The surface covered by the binder was a largely helical face of the target, a HEPN domain-containing protein, together with parts of the adjoining loops. It presented a mixture of aromatic, aliphatic, polar and charged side chains. The binder was a 63-residue minibinder with two helices. All structures and changes in binding described here were computed from predicted interfaces, and none was measured.

Target sequence: MNRARDWMRQAERDLEHAQKSLELGHWEWACFAAHQAAEKALKAVYFALGAEAFGHALTHLLAGLHERLNLTPELRRCALVLDRLYIPTRYPDSWEAGAPLDYYGEEEARDALLCAGEILRFGQSVLAGPGETSSGP

Starting binder sequence: SILDYYAELRDEAFRLLRIEFEDAMARSRSRATRARLRRSFRRDMRNLEATFAYLRSLVIASM

Each design was made from the current lead and compared with it. The starting binder served as the first lead, although it could not be placed on the target with confidence.

Modeling suggested that, upon the L58N edit in helix 2, the binder retained its affinity for the target. The new asparagine formed a hydrogen bond to target E28, whose carboxylate is a natural partner for an amide donor. The contacts of the original leucine were uncertain, so it was unclear what this bond had replaced. The edit was not carried forward.

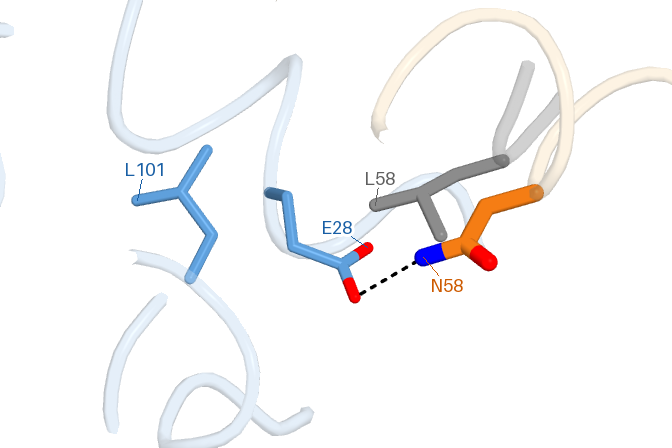
The L58N edit beside target E28 and L101, with the old side chain in gray, the new one in orange and target residues in blue. The close-ups each come from a single predicted structure, whose polar contacts are dashed; only those that persist from model to model count as bonds in the text.

Bearing the R27A edit in helix 1, the binder was predicted to bind the target less strongly. A long, positively charged side chain had been reduced to a methyl group. Neither binder had a reliable placement, so contacts could not explain the decline, and R27 was kept.

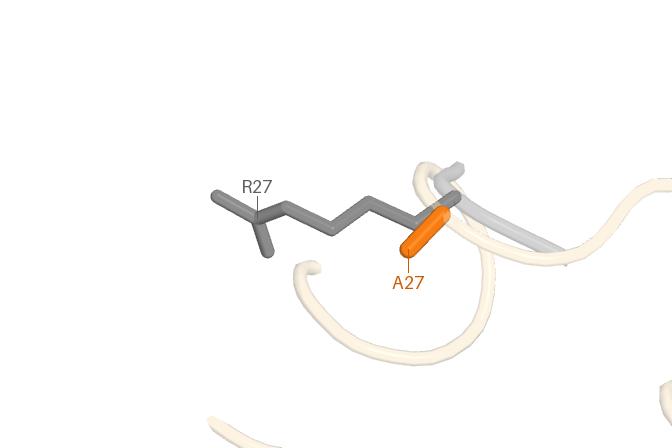
The R27A edit, with the old binder superimposed on the new pose and no target residue near enough to draw.

The Y6F design was predicted to bind the target worse. This helix 1 edit preserved the aromatic ring and removed only its hydroxyl, which hinted that a hydrogen-bonding group was useful there. The binding mode was uncertain both before and after, so the inference was tentative. The starting binder remained the lead.

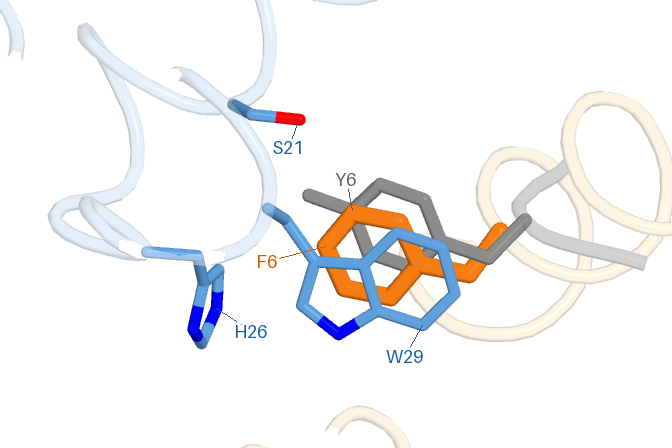
The Y6F edit with target S21, H26 and W29.

Introducing R15F and L17V together into helix 1 left the binder's predicted affinity essentially unchanged. The original residues had no dependable contacts for comparison, and neither F15 nor V17 engaged the target consistently. The added aromatic ring apparently found no surface to bury itself against. Neither edit was kept.

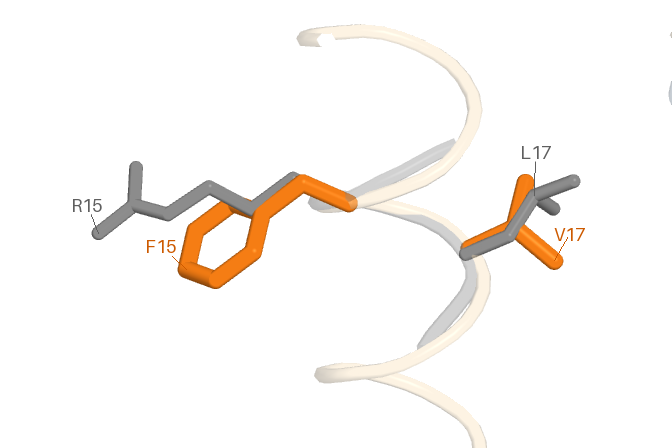
The R15F and L17V edits, with the old binder overlaid on the new pose and no target residue within drawing range.

Upon the E12D edit in helix 1, the modeled affinity stayed about the same. Aspartate kept the negative charge on a shorter side chain and lay close to target D14, which was also acidic. Such a pairing is generally repulsive, but the uncertain starting pose did not show whether glutamate had been any better placed. E12 was retained.

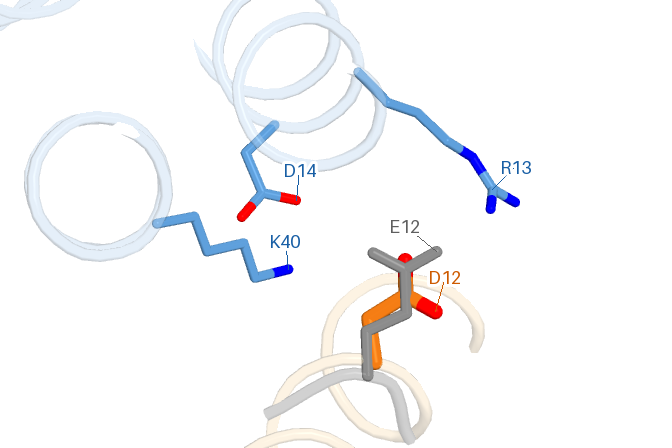
The E12D edit with target R13, D14 and K40.

With the R27P edit, the binder was predicted to bind with about the same strength. Proline removed the positive charge and tends to disrupt helices, yet it was tolerated at the helix 1 position where alanine had fared worse. Loss of arginine alone therefore seemed an insufficient explanation for the alanine result. The complex again remained unresolved, and the edit was set aside.

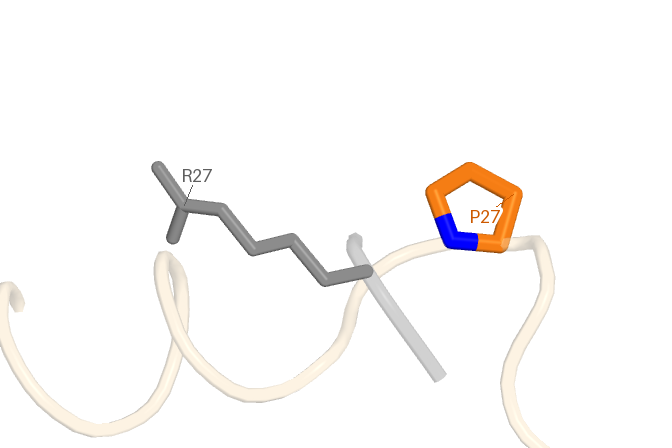
The R27P edit, with the old binder superimposed on the new pose and no target residue close enough to show.

The L55V design was predicted to bind the target worse. Valine is shorter than leucine and branches next to the backbone, which makes it less favorable in a helix. Either property could have mattered at this helix 2 position, but neither complex was defined well enough to identify a lost contact. L55 stayed in place.

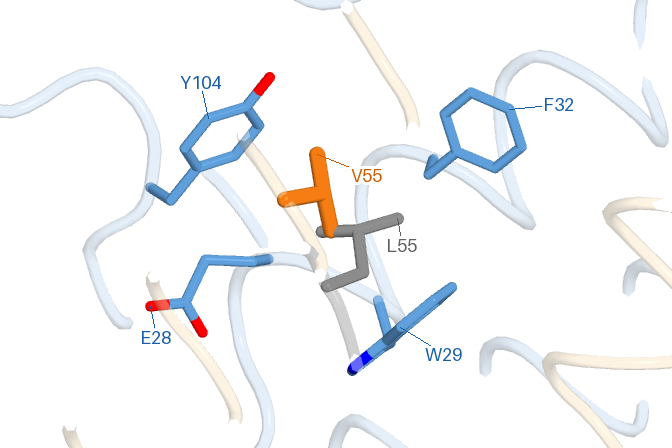
The L55V edit with target E28, W29, F32 and Y104.

Introducing L16M into helix 1 increased the binder's predicted affinity for the target. Whereas the leucine-bearing binder had no settled placement, M16 rested against target W7 and Q10. Methionine is long and flexible, and its sulfur interacts favorably with aromatic rings, so it may have fitted the tryptophan surface better than a branched side chain. This design became the current lead.

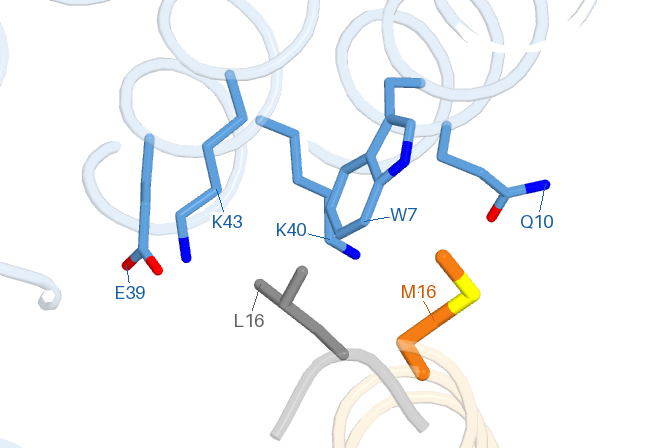
The L16M edit with target W7, Q10, E39, K40 and K43.

Modeling suggested that the binder retained its affinity upon the E20Q edit in helix 1. Glutamate had lain against target W7 and K43 and formed a salt bridge with the lysine. Neutral glutamine gave up that bridge and the W7 contact, but hydrogen-bonded to target E39 and H56 while touching K43 and H56.

Elsewhere, binder E12 gained a salt bridge to target K40, and binder T51 and Y54 met target I87 and P100, respectively. Binder I2 and M16 lost their respective contacts with target L24 and Q10, and T51 lost a hydrogen bond to the backbone of target T89. These gains and losses appeared to cancel, and E20 was kept.

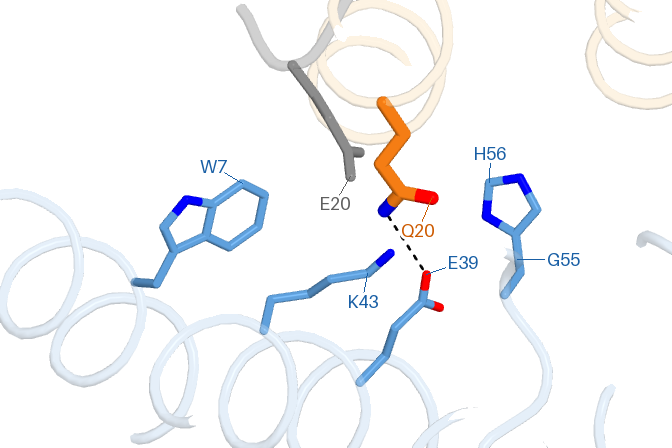
The E20Q edit with target W7, E39, K43, G55 and H56.

Bearing R43H and L55V in helix 2, the binder was predicted to bind far less strongly. In the current lead, R43 formed a salt bridge with target D93, while L55 nestled against target E28, W29 and F32 and made a backbone hydrogen bond to W29. The edited binder could no longer be placed reliably. Histidine, shorter and mostly neutral, would be a poor replacement in a salt bridge, and valine had already been unfavorable in the starting binder. R43H was not examined alone, so the loss could not be divided between the edits. Both were discarded.

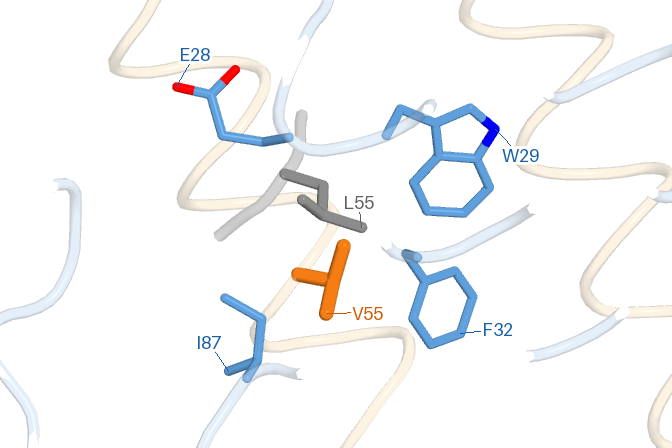
The L55V edit with target E28, W29, F32 and I87.

The L9F design was predicted to bind the target far better. Leucine at this helix 1 position had reached target H17 and W29. Phenylalanine kept those contacts and extended to target D14, F32, A33 and Q36, suggesting that its broad ring filled a partly aromatic pocket that leucine had left underoccupied. Nearby, binder E12 gained a salt bridge with target R13, although it also approached the like charge of target D14. The design carrying L16M and L9F became the current lead.

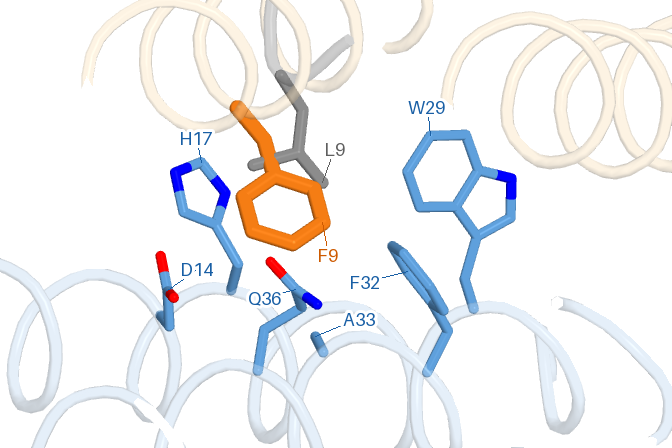
The L9F edit with target D14, H17, W29, F32, A33 and Q36.

Introducing R56F into helix 2 left the computed affinity about the same. Arginine had only grazed target W29, whereas phenylalanine made fuller contact with it, and binder E12 no longer sat close to target D14. Both changes looked favorable, so the contacts did not explain the lack of improvement. The edit was not adopted.

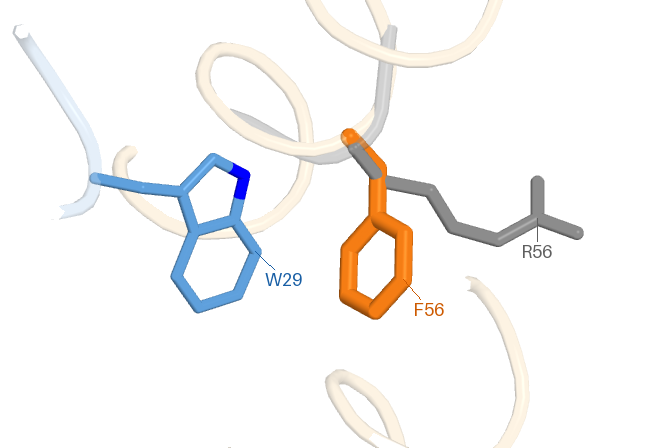
The R56F edit with target W29.

Modeling suggested that, upon the paired Y6E and A13Q edits in helix 1, the binder retained its affinity. Tyrosine had hydrogen-bonded to target S21 and H26 and leaned against H26 and W29. Glutamate kept only the H26 hydrogen bond and the W29 contact. Alanine had scarcely reached target Q36, whereas glutamine formed hydrogen bonds to target D14, Q36 and K40.

Binder Y54 also gained packing and a hydrogen bond with target E28, and binder E20 was no longer near the like charge of target E39. Losses at position 6 may have offset these gains, but this design could not separate the effects. The current lead was unchanged.

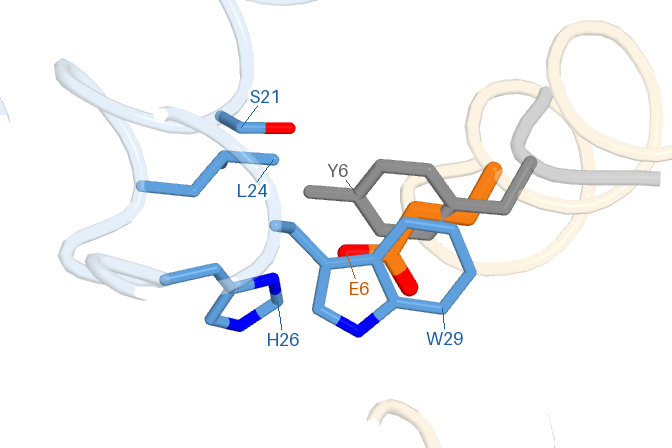
The Y6E edit with target S21, L24, H26 and W29.

Bearing the L55F edit in helix 2, the binder was predicted to bind far less strongly. Phenylalanine still touched target E28, W29 and F32, but the backbone hydrogen bond to W29 was lost. The larger ring may have pushed the helix out of its preferred position. Since the smaller valine had also fared worse, the site appeared to depend on the shape of leucine as well as its hydrophobicity. L55 was retained.

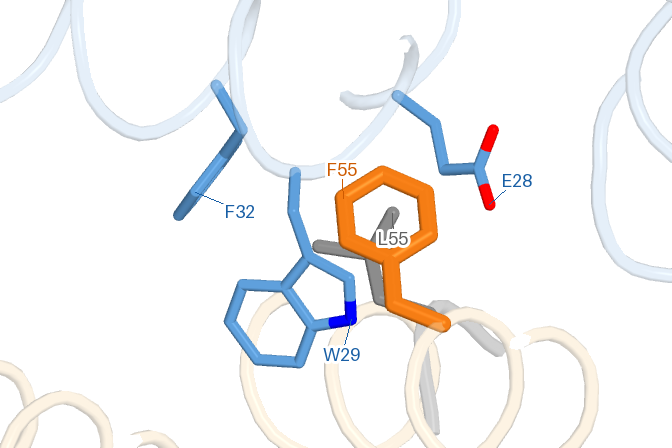
The L55F edit with target E28, W29 and F32.

The design combining Y6N and A13Q was predicted to bind the target better. Asparagine gave up the tyrosine's interactions with target S21 and H26, stayed against W29 and formed a hydrogen bond to target H17, while binder Y5 lost its own bond to that histidine. Binder Q13 again replaced a marginal alanine contact with hydrogen bonds to target D14, Q36 and K40, a polar cluster suited to an amide that can both donate and accept.

This design differed from the earlier Y6E and A13Q design only at position 6, so asparagine was preferred to glutamate alongside Q13, perhaps because of its bond to H17. The separate contribution of A13Q remained unknown. Both edits were carried into the current lead.

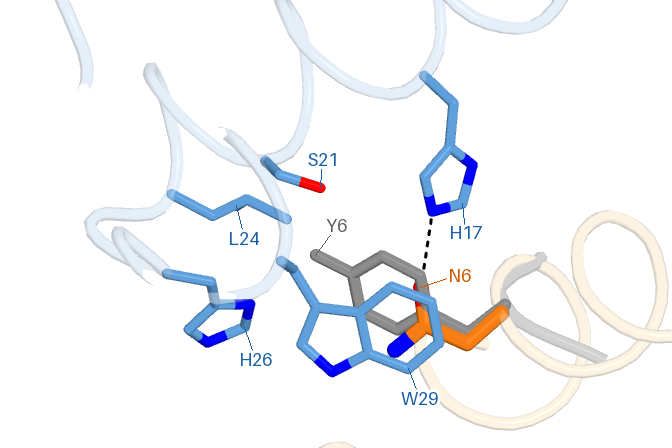
The Y6N edit with target H17, S21, L24, H26 and W29.

Introducing R15Q into helix 1 left the predicted affinity essentially unchanged. Arginine had only brushed target Q10, and glutamine made no persistent contact with the target. Together with the earlier design containing F15, this suggested that position 15 lay at the margin of the interface. The edit was not kept.

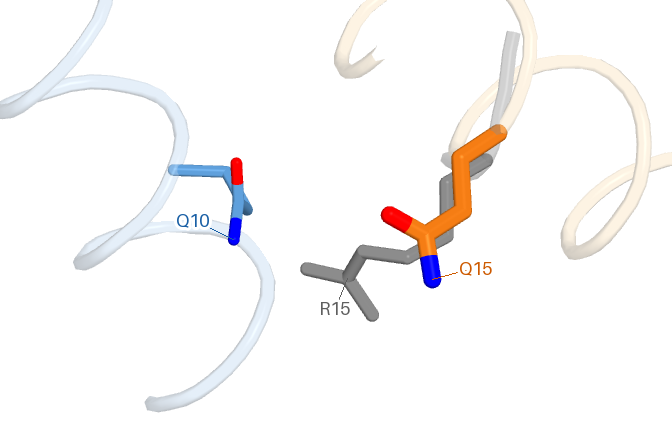
The R15Q edit with target Q10.

The best design overall carried Y6N, L9F, A13Q and L16M. It was predicted to bind far better than the starting binder, and its interface was modeled with confidence.

Final binder sequence: SILDYNAEFRDEQFRMLRIEFEDAMARSRSRATRARLRRSFRRDMRNLEATFAYLRSLVIASM

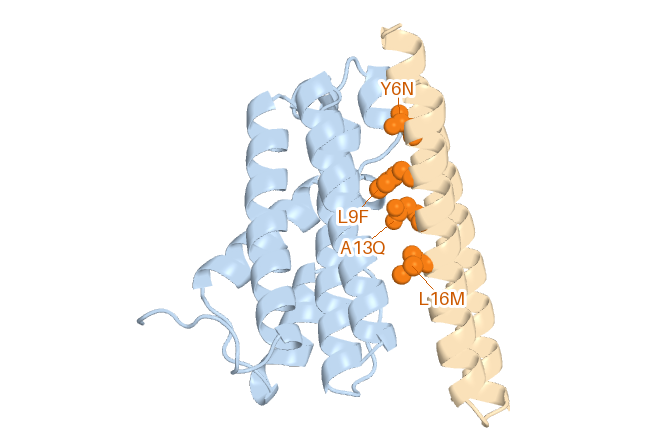
The whole final complex, with the target in pale blue, the binder in pale orange and the side chains that differ from the start as orange spheres.

Taken together, the predictions favored a binder that enclosed target W29 and F32 with closely fitting hydrophobic side chains from both helices. The clearest preferences were for phenylalanine at binder position 9 and leucine at position 55. Binder L48, T51, F52 and V59 completed this patch, and Y54 extended it over target I87 and W95, although these positions were not varied. Farther along helix 1, a flexible methionine was favored at position 16, against target W7 and Q10.

Around these contacts, the predictions favored the pairing of neutral amides at binder positions 6 and 13, with asparagine facing target H17 and glutamine facing target D14, Q36 and K40. In the final model, binder E20, D23 and R27 formed salt bridges with target K43, R3 and E52, respectively, although glutamine at 20 and proline at 27 had been tolerated in earlier leads. The predictions argued against valine or phenylalanine at position 55 and, in the less certain starting background, against phenylalanine at 6 or alanine at 27. Designs with an added ring at position 15 or 56 brought no predicted gain, whereas aromatic bulk was strongly favored at position 9, where the target appeared to have a pocket to receive it.